The surface that this binder covered was mostly helical, with exposed leucine, isoleucine and methionine side chains set among charged residues and a short loop alongside. It belonged to the ATP-binding subunit of an ATP-dependent Clp protease from Alphaproteobacteria, and the sequence shown may be a single domain of that protein.

Target sequence: MLESIRSKLKSMETIRLLCEMAETYALRDGEQEPGAEHLLLAAFDLPDGTARLAFERVGADPLALRAAVADQYDDALRAMGIDSENMPEITGTSPLRAKRGAFAAAPSGQEVMQELSARRGNHRPLLGAHVVAVVADMPHGVVARALRGMGIDRDALKAEAEAVARVCEHRRTH

The binder was a 66-residue minibinder that laid two helices against this surface.

Starting sequence: SEEDLSEEEKKEEKEKLAQEAKDMAKDMKESAKKRKKKGLSGSPGGSFDFGARFFEPLYREIEREV

Predicted structure:
């Protein structure tokens, strides 16, 4: 059916944008591969607007997420006992960046992408809200801690993201 | 809407969309290769296996519908 093909092609376009923008966010953090936090930030930049809407529906400001994630990186480094005055001199420059990369690395981003792919039968098409729902469903990691720091109930966020996605998909199938 | 298209027009549109999907899948693979080659000198890593894992099933599903 022609509409089904357009929906799948649109989902491919969305994934391309998501990956490209998430890579840019990861690079700004000194990371080699995007994590779940970078995919979520990228989802806010998607043109469908549904990721931002899901956050707004739980009273959360999407613009605050980047700072909340940065706070979690700093907390994780302090929990490992790393500060600038006690940094090892093995590389001579930035062991914090190497450890931060390992801490925030590809496994969480791979989990998000694997789960998005597993749920692709429910996308008509893939929307930013679907990314939010997957990320909100993750009980551990830097995003879970950042959401907690923002006072966001992850279960409520997931429910609102799913509701936003259904409304947008529903309107397209009138 | 789809209802306004002849069967010939629908077939042409399906083939056009399938070609777009094929081109996008190819571009994503090429982009992933470039990023892997650049990643060894303190360069950014890539997320490109992620995209390919999502792209390939969707592209194959589109091909089956054409």
């Amino acid at each position: 059916m022609l509409e089904s093909i357009r929906s799948k092609l649109k989902s491919m376009e969305t994934i391309r944008l998501l990956c490209e923008m998430a890579e840019t966010y990861a690079l700004r953090d000194g990371e080699q591969e995007p994590g779940a936090e970078h995919l979520l930030l990228a989802a806010f930049d998607l043109p469908d607007g549904t990721a931002r809407l899901a956050f707004e529906r739980v009273g959360a400001d999407p613009l605050a997420l980047r700072a909340a994630v940065a706070d979690q990186y700093d907390d994780a480094l302090r929990a490992m006992g790393i500060d600038s005055e006690n940094m090892p001199e093995i590389t001579g420059t930035s062991p914090l960046r190497a450890k931060r990369g390992a801490f925030a690395a590809a496994p969480s981003g791979q989990e998000v992408m694997q789960e998005l792919s597993a749920r692709r039968g429910n996308h008509r098409p893939l929307l930013g809200a679907h990314v939010v729902a997957v990320v909100a469903d993750m009980p551990h990691g830097v995003v879970a801690r950042a959401l907690r720091g923002m006072g966001i109930d992850r279960d409520a966020l997931k429910a609102e993201a799913e509701a936003v996605a259904r409304v947008c998909e529903h309107r397209r199938t009138h | 809407s789809e209802e306004d298209l002849s069967e010939e027009e629908k077939k042409e549109e399906k083939e056009k969309l399938a070609q777009e999907a094929k081109d996008m899948a190819k571009d994503m693979k090429e982009s992933a290769k470039k990023r892997k080659k650049k990643g060894l000198s303190g360069s950014p890593g890539g997320s490109f296996d992620f995209g390919a894992r999502f792209f390939e099933p969707l592209y194959r599903e589109i091909e089956r519908e054409v």

All structures and binding effects here were computed rather than measured, and may be mistaken. Each variant was made from the current lead, meaning the best design up to that point, and compared with it.

It seemed that Ala21Leu left predicted affinity for the target lower. In the binder's first helix, Ala21 had rested against target Met12. Leucine also reached target Leu9, but although contacts appeared elsewhere, binder Lys14, Glu20 and Met28 lost touch with target Ile5, Leu9 and Cys19, respectively. The extra bulk may have nudged the helix out of place. The starting design remained the lead.

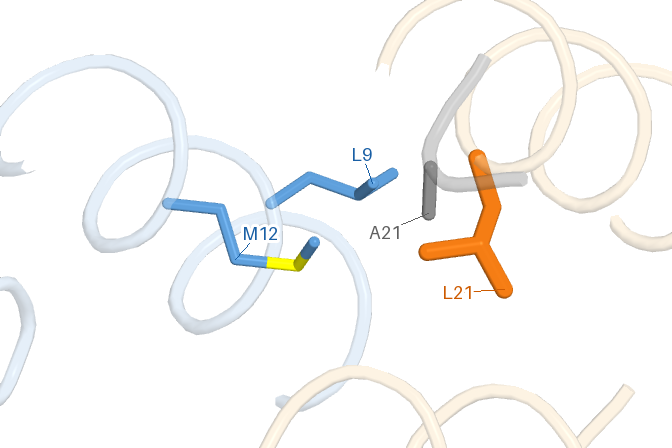
Ala21Leu beside target Leu9 and Met12, with the old side chain in gray, the new one in orange and target residues in blue. Here and below, any dashes link polar atoms that lie close in one sampled model; the text counts only contacts that most of the models share.

Predicted binding strength for the Glu13Leu variant was level with the current lead. This first-helix position still touched target Leu2, but uncharged leucine could not keep the salt bridge to target Arg6. Binder Glu2 took over that pairing, which may have offset the loss. The mutation was not kept.

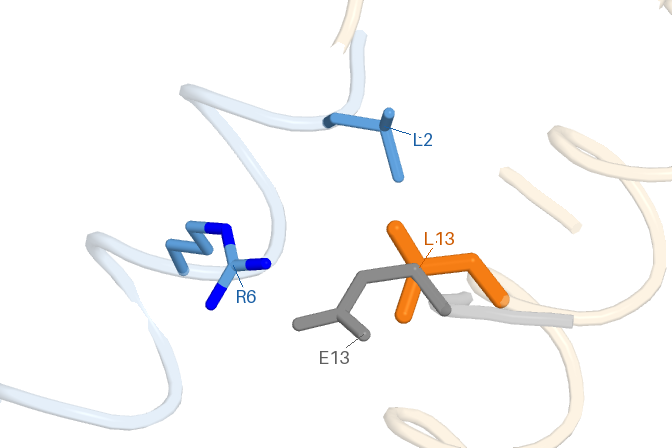
Glu13Leu with target Leu2 and Arg6.

The model's output for Leu17Met was unaltered binding. Leucine, in the first helix, had contacted target Ile5, and the longer, more flexible methionine extended to target Arg6 and Leu9 as well. Touching more residues brought no evident benefit, and Leu17 stayed in the binder.

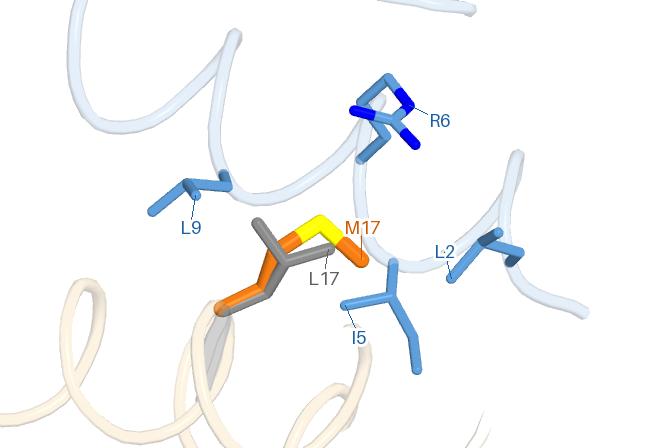
Leu17Met among target Leu2, Ile5, Arg6 and Leu9.

All told, the Glu20Ile variant was predicted to bind no differently. Both side chains leaned from the first helix onto target Leu9. Isoleucine might look the more natural partner for a leucine, but the nonpolar stem of glutamate perhaps served just as well. The lead was unchanged.

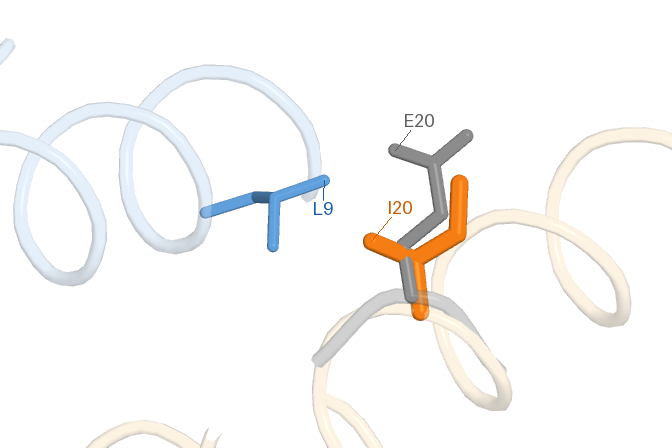
Glu20Ile next to target Leu9.

Phe55Leu gave what was likely, by prediction, a better binder than the current lead. From the second helix, phenylalanine had met target Met12, Ile15 and Arg16. Leucine held on to the hydrophobic pair and gave up the arginine. No new contact explained the gain, though a smaller aliphatic side chain may have fitted more comfortably than a rigid ring. This variant became the lead.

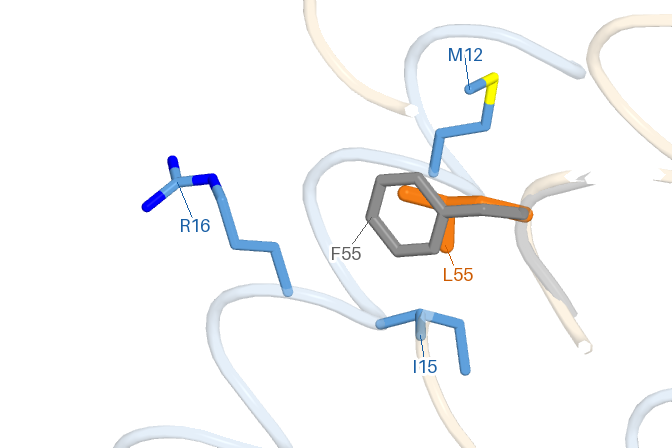
Phe55Leu with target Met12, Ile15 and Arg16.

Phe48Tyr+Phe54Tyr+Glu61Asp, all in the second helix, appeared to leave computed affinity where it was. Binder Tyr54 left target Met113 but spread to target Ser11, Arg120, His123 and Leu126, hydrogen bonding with the histidine. Binder Tyr48 lost the phenylalanine's hold on target Glu20 and Glu23, while Asp61 preserved the binder's salt bridge to target Arg120. Gains and losses may have cancelled, and none of the three was retained.

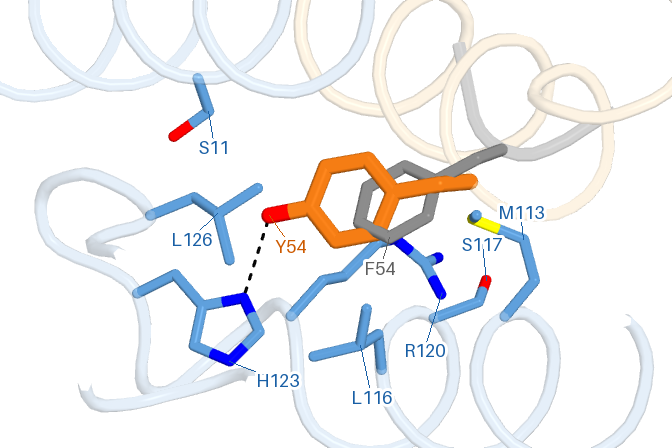
Phe54Tyr amid target residues including Met113, Arg120, His123 and Leu126.

Modelled binding strength for Met24Val+Gly45Arg+Gly51Glu was lower than for the current lead. In the first helix, the shorter valine kept target Met12 but no longer reached target Glu13. Binder Gly45, in the loop, had grazed target Glu33, and binder Gly51, in the second helix, had brushed target Ile15, Cys19 and Met113. Neither replacement found a stable partner. A carboxylate near that nonpolar patch was a plausible liability, but no single mutation could be blamed. All three were dropped.

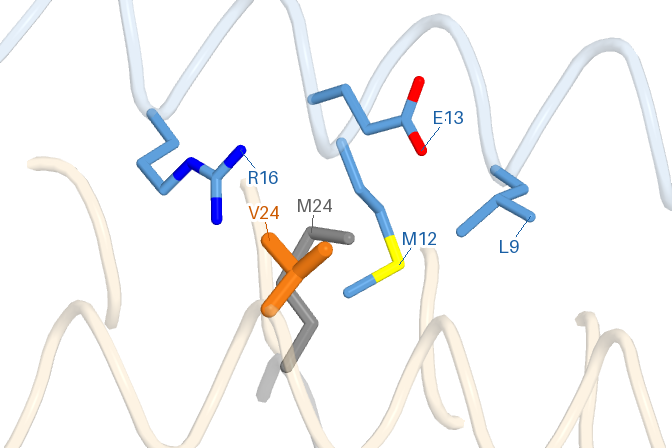
Met24Val with target Leu9, Met12, Glu13 and Arg16.

For Glu61Gln, the model returned essentially unchanged binding. Glutamine at this second-helix position still lay against target Lys8, but its neutral amide gave up the salt bridge to target Arg120. That ion pair apparently contributed little, as is common where water competes for the charges. The lead kept its glutamate.

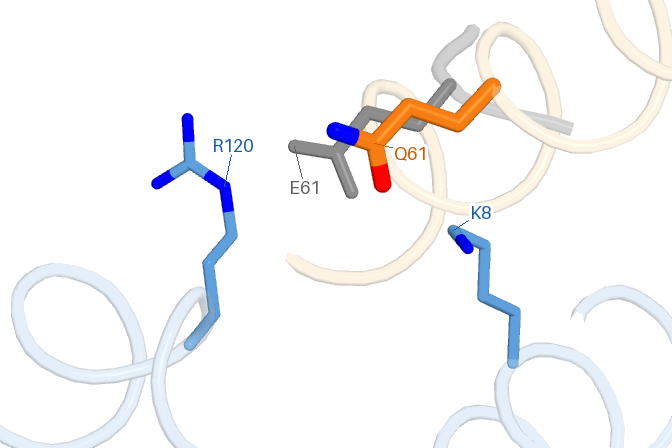
Glu61Gln near target Lys8 and Arg120.

Overall, the Ser47Leu variant was predicted to bind the target more strongly. Serine, early in the second helix, had touched only target Pro34. Leucine added target Cys19, Leu39 and Met113, and its backbone formed a hydrogen bond to target Glu33. It probably filled a hydrophobic recess that the small, polar serine had left open. Ser47Leu joined Phe55Leu in the lead.

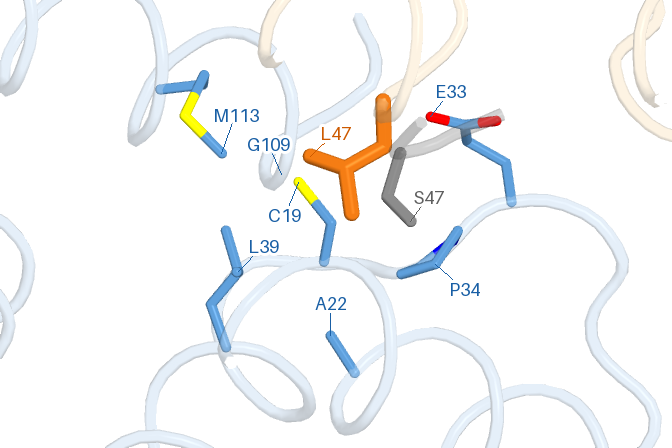
Ser47Leu among target residues including Cys19, Glu33, Pro34, Leu39 and Met113.

With Phe50Leu, the binder was expected to be on par with the current lead. Either side chain at this second-helix site lay against target Gln110, Met113 and Gln114, suggesting that the surface there had no special need for an aromatic ring. The mutation was not carried forward.

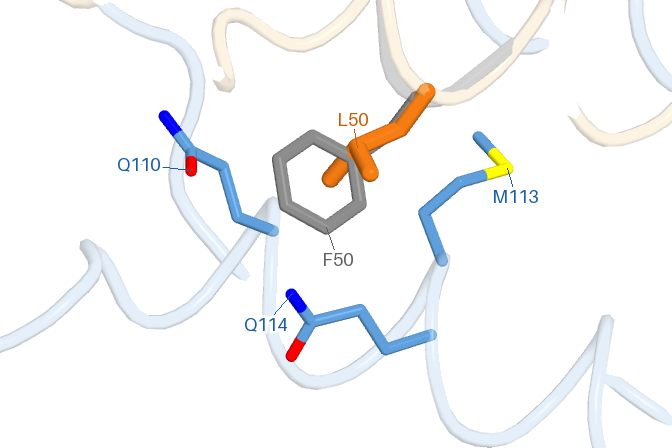
Phe50Leu beside target Gln110, Met113 and Gln114.

Glu2Asp seemed to leave predicted affinity as it stood. In the binder's N-terminal loop, aspartate kept the contact with target Leu2 and formed a salt bridge to target Arg6, but it also approached the negative charge of target Glu3. Attraction and repulsion may have balanced, and the lead stayed the same.

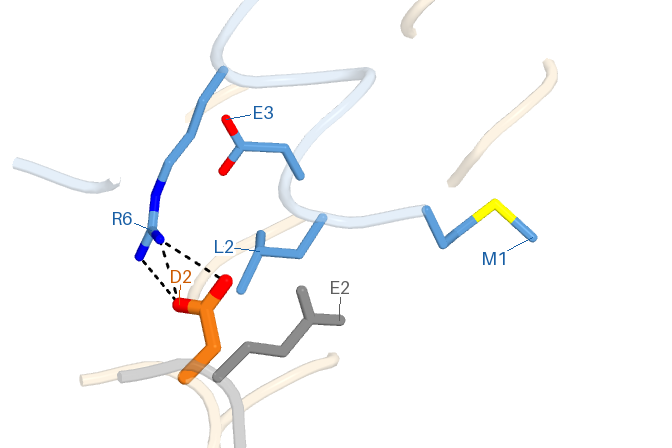
Glu2Asp with target Met1, Leu2, Glu3 and Arg6.

Computed binding strength for the Lys34Glu variant looked level with the current lead. Neither residue at this first-helix position made lasting contact with the target, which probably explained why even a charge reversal was tolerated. The variant was set aside.

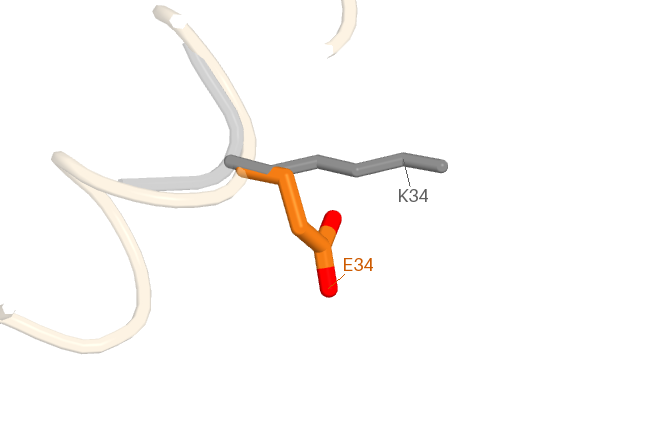
Lys34Glu, with no target residue close enough to be drawn.

Model output for Leu58Glu showed binding much as before. Like leucine, glutamate reached from the second helix to target Lys8, Met12 and Arg120, and it added a salt bridge with the arginine. The new pairing may only have repaid the cost of putting a charge where a hydrophobic group had been. The lead retained leucine.

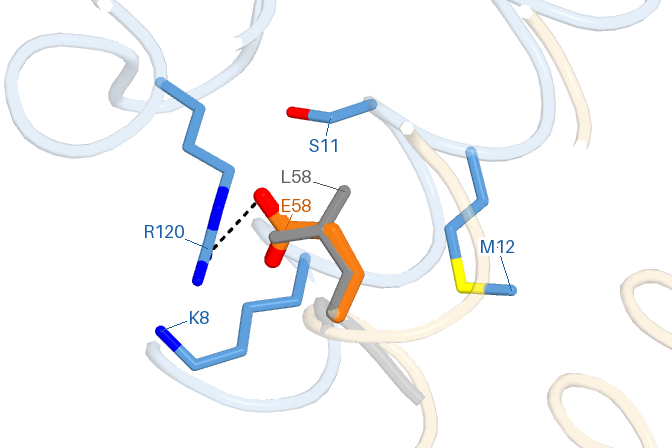
Leu58Glu among target Lys8, Ser11, Met12 and Arg120.

Taken together, Lys34Glu+Ser43Gly+Pro57Lys was predicted to bind more strongly than the current lead. The contacts did not readily explain why. Binder Glu34 had no consistent partner, the loop glycine gave up serine's hydrogen bond to target Gln110, and binder Lys57 lay against target Arg120 as proline had, now bringing like charges together. Elsewhere, binder Met28, Leu40 and Phe54 gained contact with target Cys19, Gln32 and Arg120, respectively, while binder Leu58 left that arginine.

Proline lacks the backbone hydrogen that a helix uses for hydrogen bonding, so replacing it may have steadied the second helix, and glycine may have relaxed the loop. Neither was tested alone, and Lys34Glu by itself had made no clear difference. All three entered the lead.

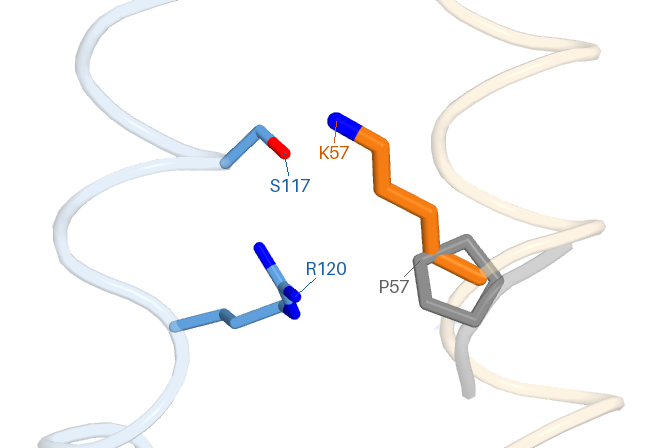
Pro57Lys next to target Ser117 and Arg120.

Tried on this new lead, Glu2Asp again appeared to leave predicted affinity where it was. Glutamate had touched target Leu2 and hydrogen bonded to its backbone, whereas aspartate this time made no persistent contact. The binder's N-terminal loop therefore seemed to matter little, and the mutation was not adopted.

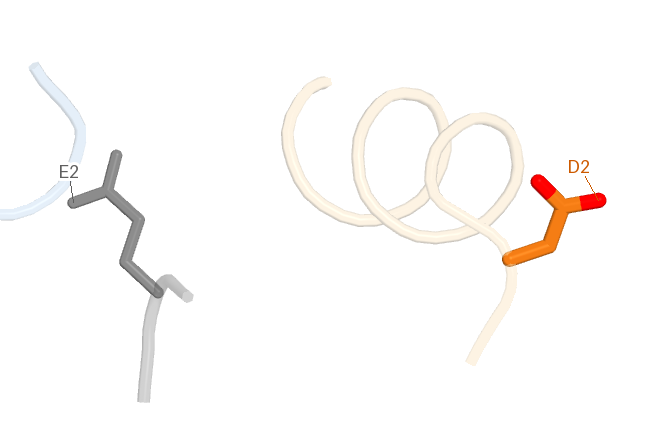
Glu2Asp, with the old binder laid onto the new pose and no target residue near enough to draw.

Predicted binding strength for Met24Leu+Arg35Tyr+Leu47Thr was about equal to that of the current lead. In the first helix, Leu24 lost target Leu9, and Tyr35 touched target Glu23 without the former salt bridge. Binder Thr47 gave up target Cys19 and Met113 but kept target Pro34 and Leu39, reached target Gly109, and added hydrogen bonds to target Glu33 and the Pro34 backbone. These polar contacts, along with new ones from the binder's loop to target Glu23 and Leu27, may have made up for the losses. The lead did not change.

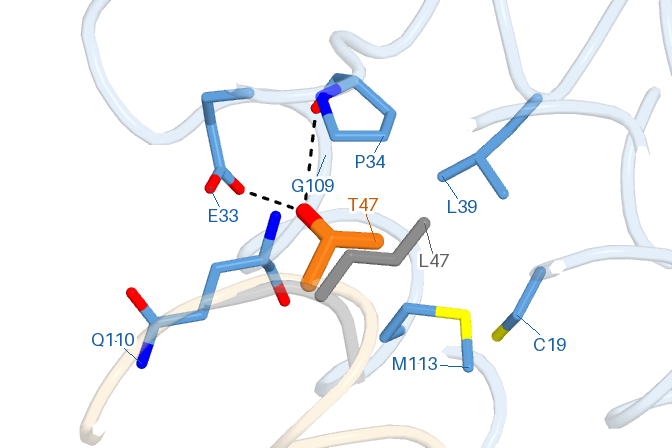
Leu47Thr among target residues including Glu33, Pro34, Leu39 and Gly109.

The best design overall carried Lys34Glu+Ser43Gly+Ser47Leu+Phe55Leu+Pro57Lys. It was predicted to bind far better than the starting design, and its interface was modelled with confidence.

Final sequence: SEEDLSEEEKKEEKEKLAQEAKDMAKDMKESAKERKKKGLSGGPGGLFDFGARFLEKLYREIEREV

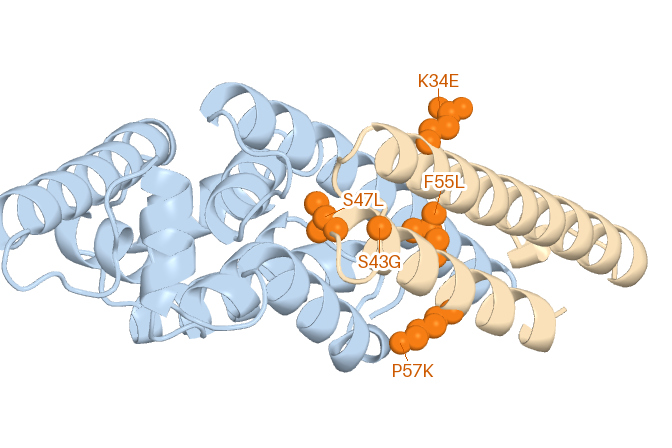
The whole final complex, with the target in pale blue, the binder in pale orange and side chains that differ from the start as orange spheres.

Against this target, the predictions favored a well-fitted hydrophobic face on the binder's second helix. The clearest preferences were leucine at binder position 47, facing target Cys19, Pro34, Leu39 and Met113, and leucine over phenylalanine at 55, facing target Met12 and Ile15. Threonine at 47 was tolerated in combination with other mutations. Binder Phe48, Phe50, Phe54, Leu58 and Ile62 extended that face, with leucine acceptable at 50 and glutamate at 58. On the first helix, the favored design placed a small Ala21 and a longer Met24 against target Met12. Glycine at binder position 43 and lysine in place of proline at 57 were favored as a group with Glu34.

The predictions argued against leucine's bulk at binder position 21, and against shortening residue 24 while putting charges in place of the glycines at 45 and 51. They were largely indifferent to individual salt bridges made or broken at binder positions 2, 13, 58 and 61, and most clearly rewarded nonpolar side chains sized to suit the target's hydrophobic patches.